# Side-chain swaps in an antibody Fv against a Helicobacter phosphatase

The starting design was an antibody Fv modelled against D,D-heptose 1,7-bisphosphate phosphatase from Helicobacter.

Target sequence: MKCAFFDRDGVINKDLGYVYRIEDFVFCDGLFELLQTLKAQDYLLLVITNQSGIARGLYTESHLHTLHTYMQQCLQDKLGFNFDRIYFCPHAPEAHCECRKPNIGMIKQACKDFEIDLSRSFFVGDKITDMQCAQNANINEKFFLSNTNLADNSLKNVQNITTLRQLHSIIKAHQTQS

Starting design: VH: QVQLLESGAELARPGASVKLSCKASGYTYDDYEAQWVRQRPGQGLEWIGAIEARVRFTRYSQKFKGKATLTADTSSSTASMQLSSLASEDSAVYYCARQDDFQTYWGQGTSVTVSS VL: DIQMTQSPSSLSASLGGKVTITCKANQDIDKYLAWYQHKPGKGPRLLIYYASKLQSGISSRFSGSGSGRDYSFSISNLEPEDAATYYCLQSLGLSYTFGGGTKLEIK

Predicted complex (target, then binder):
């Protein structure tokens, strides 16, 4: 099945830095419409997030679970569905853990949990490490959500978008071709 | 290749402030952490603090809270440290470092001399 | 802030030999410990991160080990260029702490 891989901070929610409290969690504009279209096109919806705040002692895995339960309930109430699974890495960059993007441990676990066709899948993220993680995992399409274009890189099949509404338009065009 | 370009040596009087800067060249993106370290004459290394450039999240050693102020300008890939209320014990070599998820780069050091 | 005790403060060793330096934290730091080499007039050089992982481009003569509060660093087959001051750095949480340093002289 084809999959839409989402970074959390800066893609799903506004990146205020170390967002772990419900009162700080604000959905990014255009997300709900994008998810509706992706669901209608039979995409698996997965979250792939680095959460170094846990290693830093800013919050615990339990805090993160509570926040993600809130997020999933909000999506269920608004859309009638939510993300199929959320994957996180609790380590700081210094650990260079296999689960931490740009390493692909979370993608490998997703592929064990689901039958994913990576050639028909995409990754949307707001950091270079998201694009590198996607390439390292052989995910076909990559969407870089940033006001700054990627410069001088070996990353293939990356589109720069500045809003989720741009991604939504691209995904709607896929439907008209099938 | 990323290169760190540090501001030049500073000579200051007691009670003054100085601002040290550390610019990365090669290409620009905002997903890094800048760290600051000093070494006083005849002493070991002291960790001062760090700033995550994208979200401007700062961290400080307890000793340097109120002494050091860290900022970052992502458009120029420049991290800065202001040292306030300078005293003779602030005479040291100050190092910057830039860390991302791939590697850490260290500067060569910037001398600050506080003399009356 | 977490306190680090580094031992010894100085040592002298022969070419081709082996030295071991230790750091002890006053709390569990979960392997968030690095080892640095520092020479006069140069920036610090990262050798080992996350207690035991060798930094890219660093000789395998350098090694680290440990967990919890207790960490060790070794240099085997000593070379003249190894004369330097070595520091551990704990990086758990929000505030980092260097050990006191170990000055290594090669005789």
């Amino acid at each position: 099945m084809k999959c839409a891989f989402f970074d959390r901070d800066g893609v799903i929610n506004k990146d205020l830095g170390y967002v772990y409290r419900i009162e700080d969690f604000v959905f990014c504009d255009g997300l709900f419409e994008l998810l509706q279209t992706l669901k209608a096109q039979d995409y698996l919806l997965l979250v792939i997030t680095n959460q170094s705040g846990i290693a830093r002692g800013l919050y615990t895995e339990s805090h993160l679970h509570t926040l993600h339960t809130y997020m999933q309930q909000c999506l269920q109430d608004k859309l009638g569905f939510n993300f199929d699974r959320i994957y996180f890495c609790p380590h700081a960059p210094e650990a260079h853990c296999e689960c931490r993007k740009p390493n692909i441990g979370m993608i490998k676990q997703a592929c064990k949990d689901f039958e994913i066709d990576l050639s028909r899948s995409f990754f949307v993220g707001d950091k270079i490490t998201d694009m590198q993680c996607a390439q390292n995992a052989n995910i076909n399409e990559k969407f870089f959500l940033s006001n700054t274009n990627l410069a001088d890189n070996s990353l293939k099949n990356v589109q720069n978008i500045t809003t989720l509404r741009q991604l939504h338009s691209i995904i709607k065009a896929h439907q008209t071709q099938s | 290749q990323v290169q760190l370009l540090e501001s030049g040596a500073e000579l200051a009087r007691p009670g003054a402030s100085v601002k040290l800067s550390c610019k990365a060249s090669g290409y620009t993106y905002d997903d890094y952490e800048a760290q600051w370290v000093r070494q006083r004459p005849g002493q070991g290394l002291e960790w001062i603090g760090a700033i995550e450039a994208r979200v401007r999240f700062t961290r400080y050693s307890q000793k340097f809270k109120g002494k050091a102020t860290l900022t970052a300008d992502t458009s120029s890939s420049t991290a800065s440290m202001q040292l306030s209320s300078l005293a003779s014990e602030d005479s040291a070599v100050y190092y910057c470092a830039r860390q991302d998820d791939f590697q850490t780069y260290w500067g060569q050091g910037t001398s600050v001399t506080v003399s009356s | 802030d977490i306190q680090m005790t580094q031992s010894p403060s100085s040592l002298s060793a022969s070419l081709g030999g082996k030295v071991t330096i230790t750091c002890k934290a006053n709390q569990d730091i979960d392997k968030y410990l690095a080892w640095y080499q520092h020479k006069p007039g140069k920036g610090p050089r990262l050798l080992i991160y996350y207690a035991s992982k060798l930094q890219s481009g660093i000789s395998s003569r350098f090694s680290g080990s440990g967990s919890g509060r207790d960490y060790s660093f070794s240099i085997s087959n000593l070379e003249p260029e190894d004369a330097a001051t070595y520091y551990c750095l704990q990086s758990l949480g929000l505030s980092y702490t260097f050990g006191g340093g170990t000055k290594l002289e090669i005789k």

Numbering runs sequentially along each chain. The heavy chain's CDR-H2 lay against target Gly17, Tyr18 and Leu58 and formed a salt bridge with target Asp126, while CDR-H1 and CDR-H3 covered target Arg100, Pro102 and the stretch from Lys127 to Gln132. The light chain met target Arg56, Leu58 and the segment from Ala92 to His96.

All structures and effects were computed rather than measured. Each candidate was compared with the working design, the best one up to that point.

## Light Tyr49 to Gln

Swapping light Tyr49 to Gln was predicted to boost binding. At this framework position, the Tyr ring had rested against target His96. Gln hydrogen-bonded to that His and also reached target Glu94, suggesting that a flexible amide suited this polar patch. Light Tyr96 lost its hydrogen bond to target Glu94, but light Ser91 gained one, and light Lys53 bonded to the backbone of target His96. The swap was carried forward.

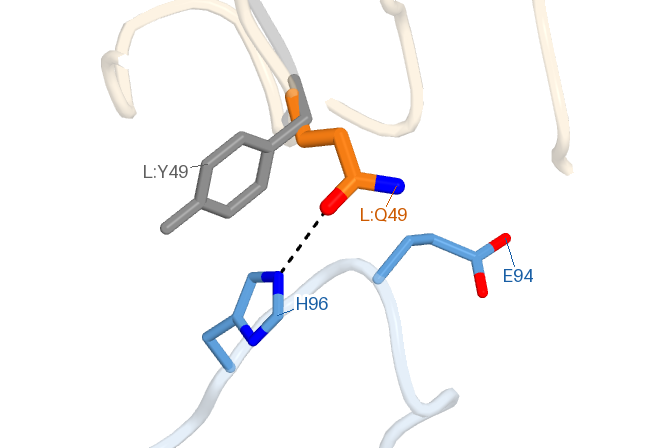
Light Tyr49 to Gln beside target Glu94 and His96, with the old side chain gray, the new one orange and target residues blue. These views use one predicted model apiece and draw its polar contacts as dashes; the text goes by what most predictions agree on, which may be fewer bonds.

## Heavy Glu33 to Gly

Heavy Glu33 to Gly was predicted to diminish binding sharply. This CDR-H1 Glu had only grazed target Arg56, yet without it the Fv could not be placed reliably. So slight a contact did not explain the result, although Gly may have loosened the loop. Glu33 stayed.

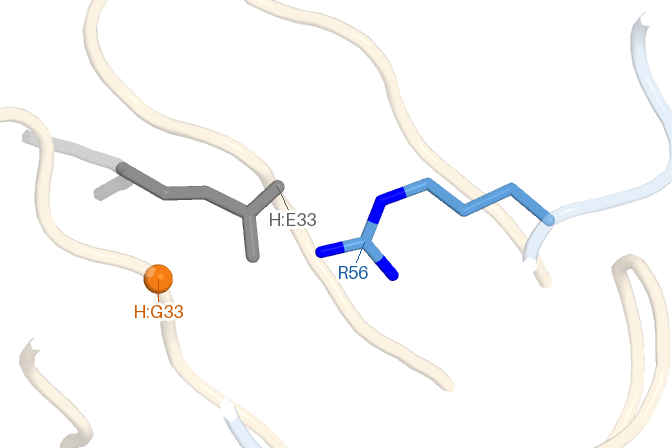
Heavy Glu33 to Gly, shown with target Arg56.

## Heavy Phe57 to Asp

Predicted binding diminished when heavy Phe57 was swapped to Asp. In CDR-H2, the Phe ring had lain against target Tyr18 and Leu58, whereas Asp merely brushed Tyr18. Heavy Glu52 also stopped packing against target Tyr18, and light Lys53 lost its bonds to the target backbone. A short, charged side chain was probably a poor cover for this hydrophobic patch, and Phe was retained.

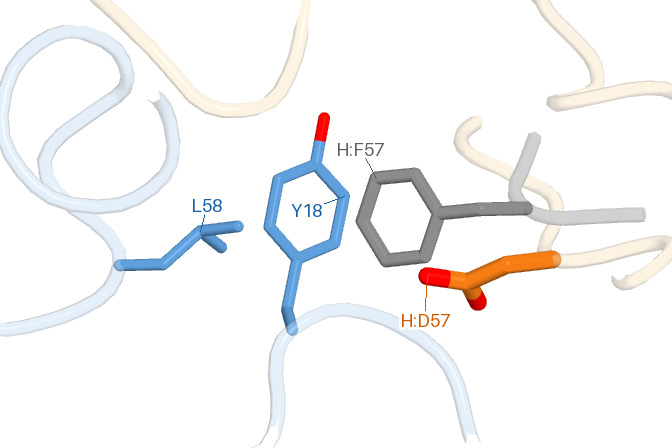
Heavy Phe57 to Asp, shown with target Tyr18 and Leu58.

## Light Ser91 to Asn

The candidate with light Ser91 to Asn was predicted to boost binding. This CDR-L3 position traded a hydrogen bond to target Glu94 for packing against it, and heavy Gln99 gained a bond to that Glu. Light Gln49 now rested against target His96 without bonding to it. The slightly larger Asn may have filled the space better, even though heavy Glu33 now sat near the like charge of target Glu94. Asn91 joined Gln49 in the working design.

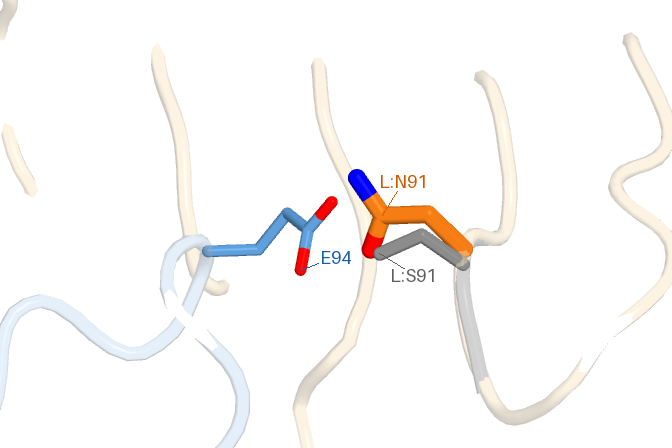
Light Ser91 to Asn, shown with target Glu94.

## Light Lys53 to Phe

With light Lys53 to Phe, binding was predicted to diminish greatly. The CDR-L2 Lys had hydrogen-bonded to the backbone of target Ala95 and His96. A Phe side chain cannot donate such bonds, which may be why no dependable binding arrangement emerged. The swap was dropped.

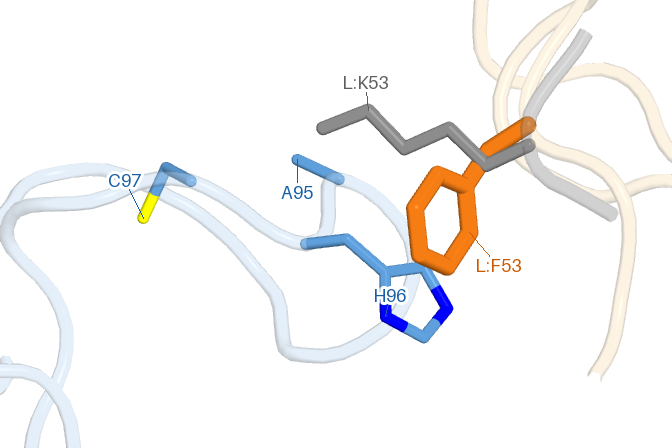
Light Lys53 to Phe, shown with target Ala95, His96 and Cys97.

## Light Asn91 to His

Light Asn91 to His greatly diminished predicted binding. Asn had fitted against target Glu94, but with His the position of the Fv became uncertain. Since both Ser and Asn had been accommodated, the rigid ring was plausibly too bulky. Asn91 remained.

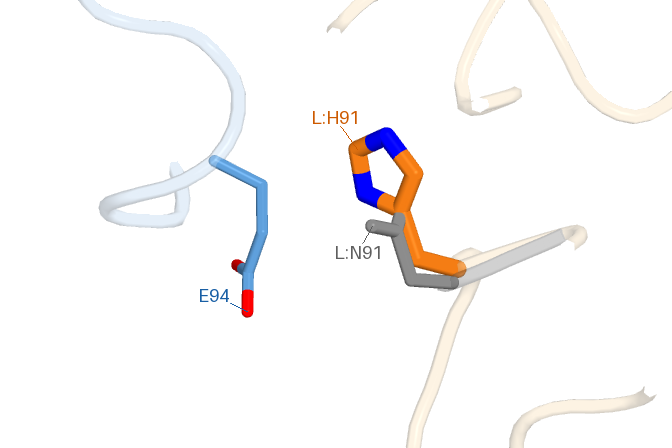
Light Asn91 to His, laid onto the earlier design's pose beside target Glu94.

## Heavy Glu52 to Phe

Replacing heavy Glu52 with Phe was predicted to diminish binding severely. This CDR-H2 Glu had both hydrogen-bonded to target Tyr18 and lain against it. The candidate had no trustworthy pose, perhaps because Phe removed the acceptor while adding bulk. Glu52 was kept.

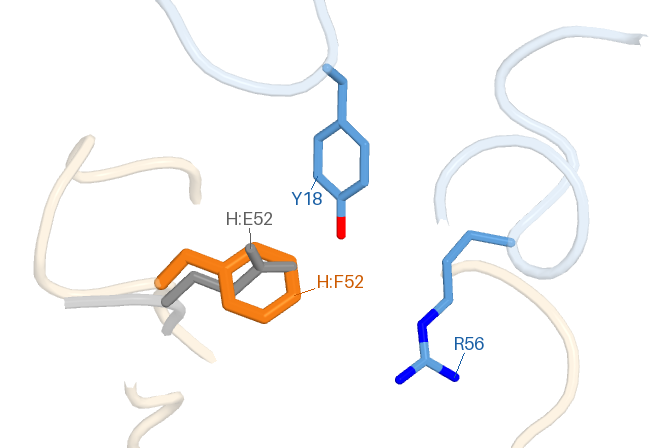
Heavy Glu52 to Phe, shown with target Tyr18 and Arg56.

## Heavy Asp101 to Tyr

Heavy Asp101 to Tyr was predicted to diminish binding. In CDR-H3, Asp had formed a salt bridge with target Arg100 and touched target Thr129. Tyr gave up the bridge and spread over target Pro102, Thr129 and Gln132, while heavy Phe102 lost contact with Pro102 and Thr129. The new ring thus seemed to compete with its neighbour for surface already covered. Heavy Gln99 also lost its bond to target Glu94, and the swap was not adopted.

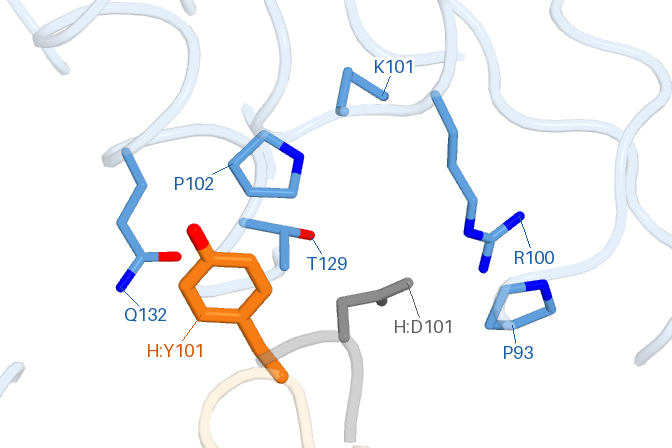
Heavy Asp101 to Tyr, shown with target Arg100, Pro102, Thr129 and Gln132.

## Light Tyr32 to Asp

Binding was expected to diminish steeply with light Tyr32 to Asp. The CDR-L1 Tyr had bonded to the backbone of target Ala92 and lain across Ala92, Glu94 and Ala95. With Asp, no convincing complex was obtained. It probably lacked the reach of the ring and may have been repelled by target Glu94. Tyr32 stayed.

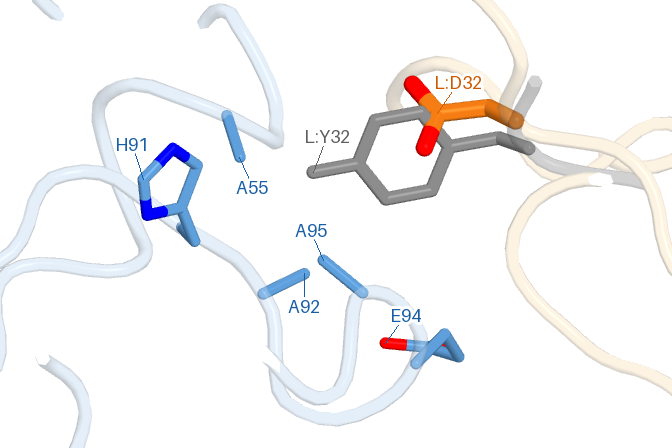
Light Tyr32 to Asp, shown with target Ala92, Glu94 and Ala95.

## Heavy Arg59 to Gln

For heavy Arg59 to Gln, the prediction was greatly diminished binding. The CDR-H2 Arg had sat near the like charge of target Arg56, and Gln made no consistent contact with the target. Removing an apparent repulsion therefore did not help, and the contacts did not show why. Arg59 was retained.

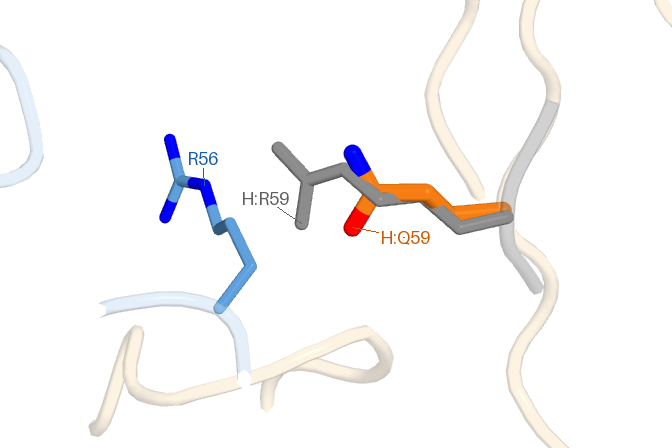
Heavy Arg59 to Gln, shown with target Arg56.

## Light Gly93 to Ala

Light Gly93 to Ala was predicted to diminish binding drastically. This CDR-L3 Gly had just skimmed target Ala55 and Arg56, and adding a methyl group left the Fv without a well-defined placement. Space may have been tight, or the loop may have needed a backbone shape favored by Gly. The swap was discarded.

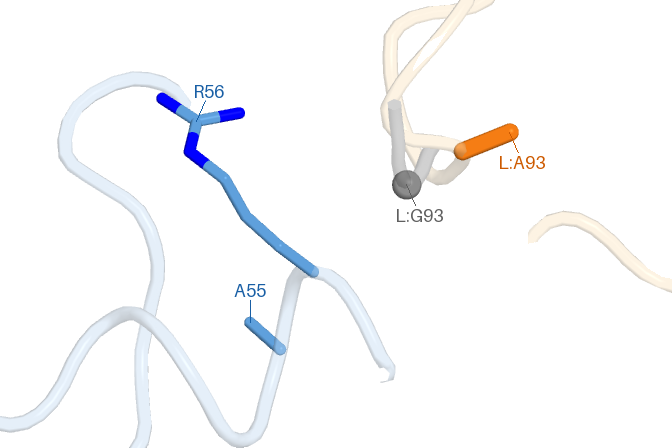
Light Gly93 to Ala, laid onto the earlier design's pose beside target Ala55 and Arg56.

## Light Tyr96 to Phe

Swapping light Tyr96 to Phe boosted predicted binding. In the working design, this CDR-L3 Tyr had bonded to target Arg56 and, once again, to Glu94. Phe touched both only lightly. The contacts did not explain the gain, though a partly buried hydroxyl can cost more to strip of water than its bonds return. Phe96 was carried forward with Gln49 and Asn91.

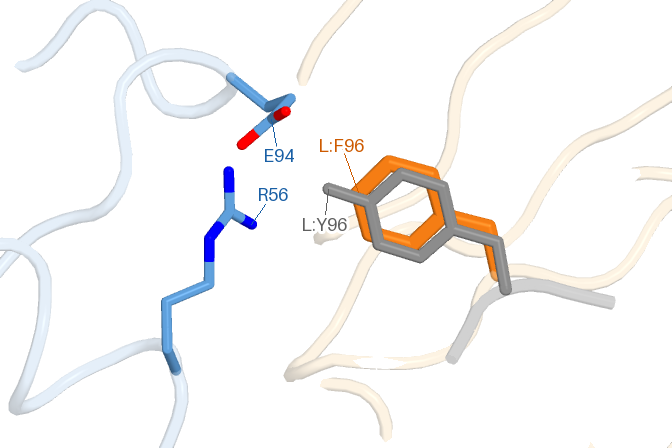
Light Tyr96 to Phe, shown with target Arg56 and Glu94.

## Heavy Phe57 to Asn

Heavy Phe57 to Asn was predicted to diminish binding. The ring's contact with target Tyr18 and Leu58 gave way to glancing contact with target Leu16, Gly17 and Tyr18. A salt bridge from heavy Asp31 to target Lys127 and a backbone bond from light Asn91 to target Arg56 did not compensate. Because neutral Asn also fell short, as Asp had, the lost ring seemed a likelier cause than charge alone. Phe57 stayed.

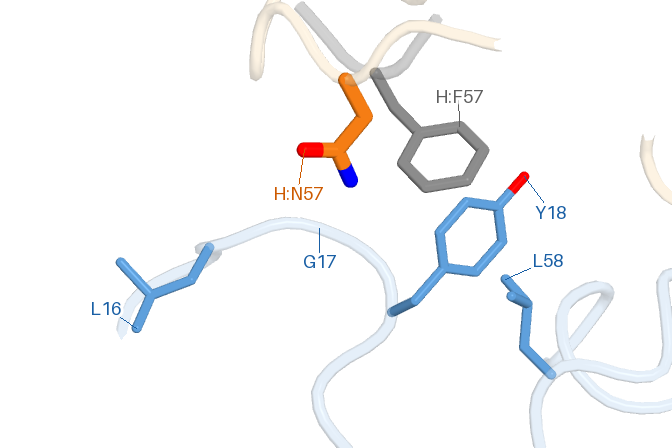
Heavy Phe57 to Asn, shown with target Leu16, Gly17, Tyr18 and Leu58.

## Light Lys53 to Phe, alongside light Phe96

Repeated in the updated working design, light Lys53 to Phe was again predicted to diminish binding greatly. This time the ring settled against target His96, and heavy Asp31 paired with target Lys127. The bonds to the backbone of target Ala95 and His96 were lost, supporting the inference that this position needed a donor. Lys53 was kept.

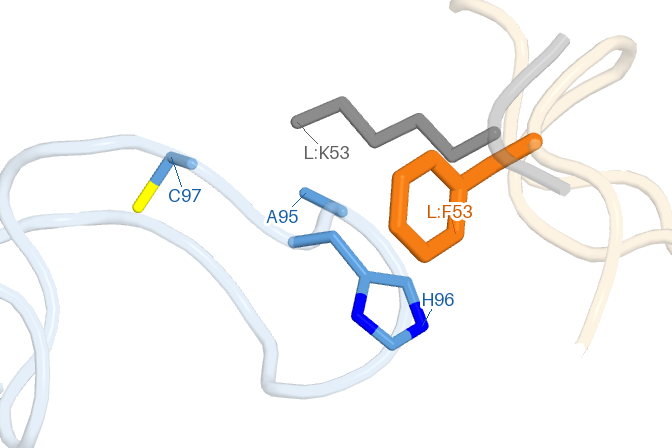
Light Lys53 to Phe, shown with target Ala95, His96 and Cys97.

## Light Phe96 to Ile

Computed binding diminished with light Phe96 to Ile. Phe had lightly touched target Arg56 and Glu94, whereas Ile held no lasting target contact. Bonds gained elsewhere, from heavy Tyr29 to target Ile128, heavy Asp31 to target Lys127 and light Asn91 to target Arg56, did not offset the change. Taken with the Tyr result, this suggested that a flat, nonpolar ring fitted best. Phe96 remained.

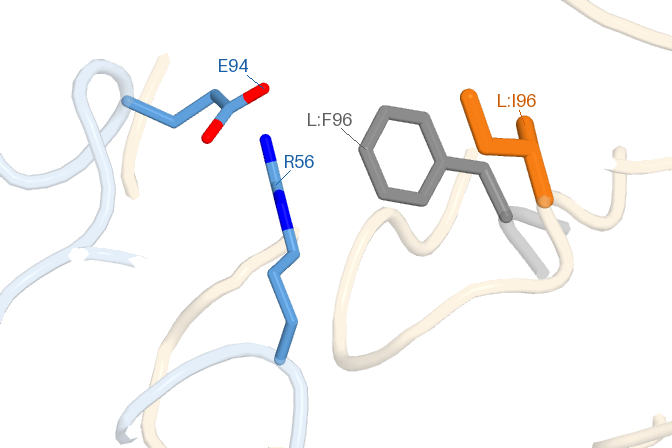
Light Phe96 to Ile, shown with target Arg56 and Glu94.

## The final design

The best design carried light Tyr49 to Gln, Ser91 to Asn and Tyr96 to Phe. Together these swaps were predicted to boost binding greatly over the start, and the interface was modelled with confidence.

Final design: VH: QVQLLESGAELARPGASVKLSCKASGYTYDDYEAQWVRQRPGQGLEWIGAIEARVRFTRYSQKFKGKATLTADTSSSTASMQLSSLASEDSAVYYCARQDDFQTYWGQGTSVTVSS VL: DIQMTQSPSSLSASLGGKVTITCKANQDIDKYLAWYQHKPGKGPRLLIQYASKLQSGISSRFSGSGSGRDYSFSISNLEPEDAATYYCLQNLGLSFTFGGGTKLEIK

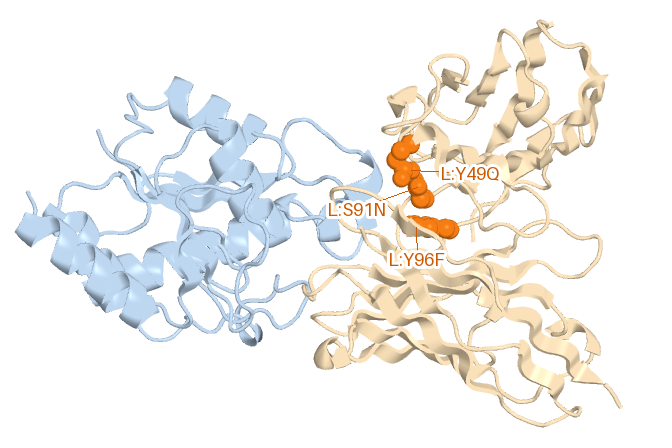
The whole final complex, with the target pale blue, the binder pale orange and side chains that differ from the start as orange spheres.

## What the predictions favored at this target

Along target Ala92 to His96, the predictions favored a Tyr ring at light 32, a flexible amide at light 49, a donor to the target backbone at light 53 and a compact amide at light 91. Near target Arg56, they favored Gly at light 93 and an aromatic ring without a hydroxyl at light 96.

In the heavy chain, they favored an acceptor at 52 for target Tyr18, a hydrophobic ring at 57 over target Tyr18 and Leu58, and an acid at 101 for target Arg100. Heavy Tyr29, Arg54 and Phe102 also carried the interface, around target Asp126 to Gln132, but were never varied.

The swaps to avoid put rings in place of the polar side chains at heavy 52 and 101 or light 53 and 91, or short polar residues in place of the rings at heavy 57 and light 32. The predictions also favored keeping heavy Glu33 and Arg59, even though their contacts looked slight or unfavorable.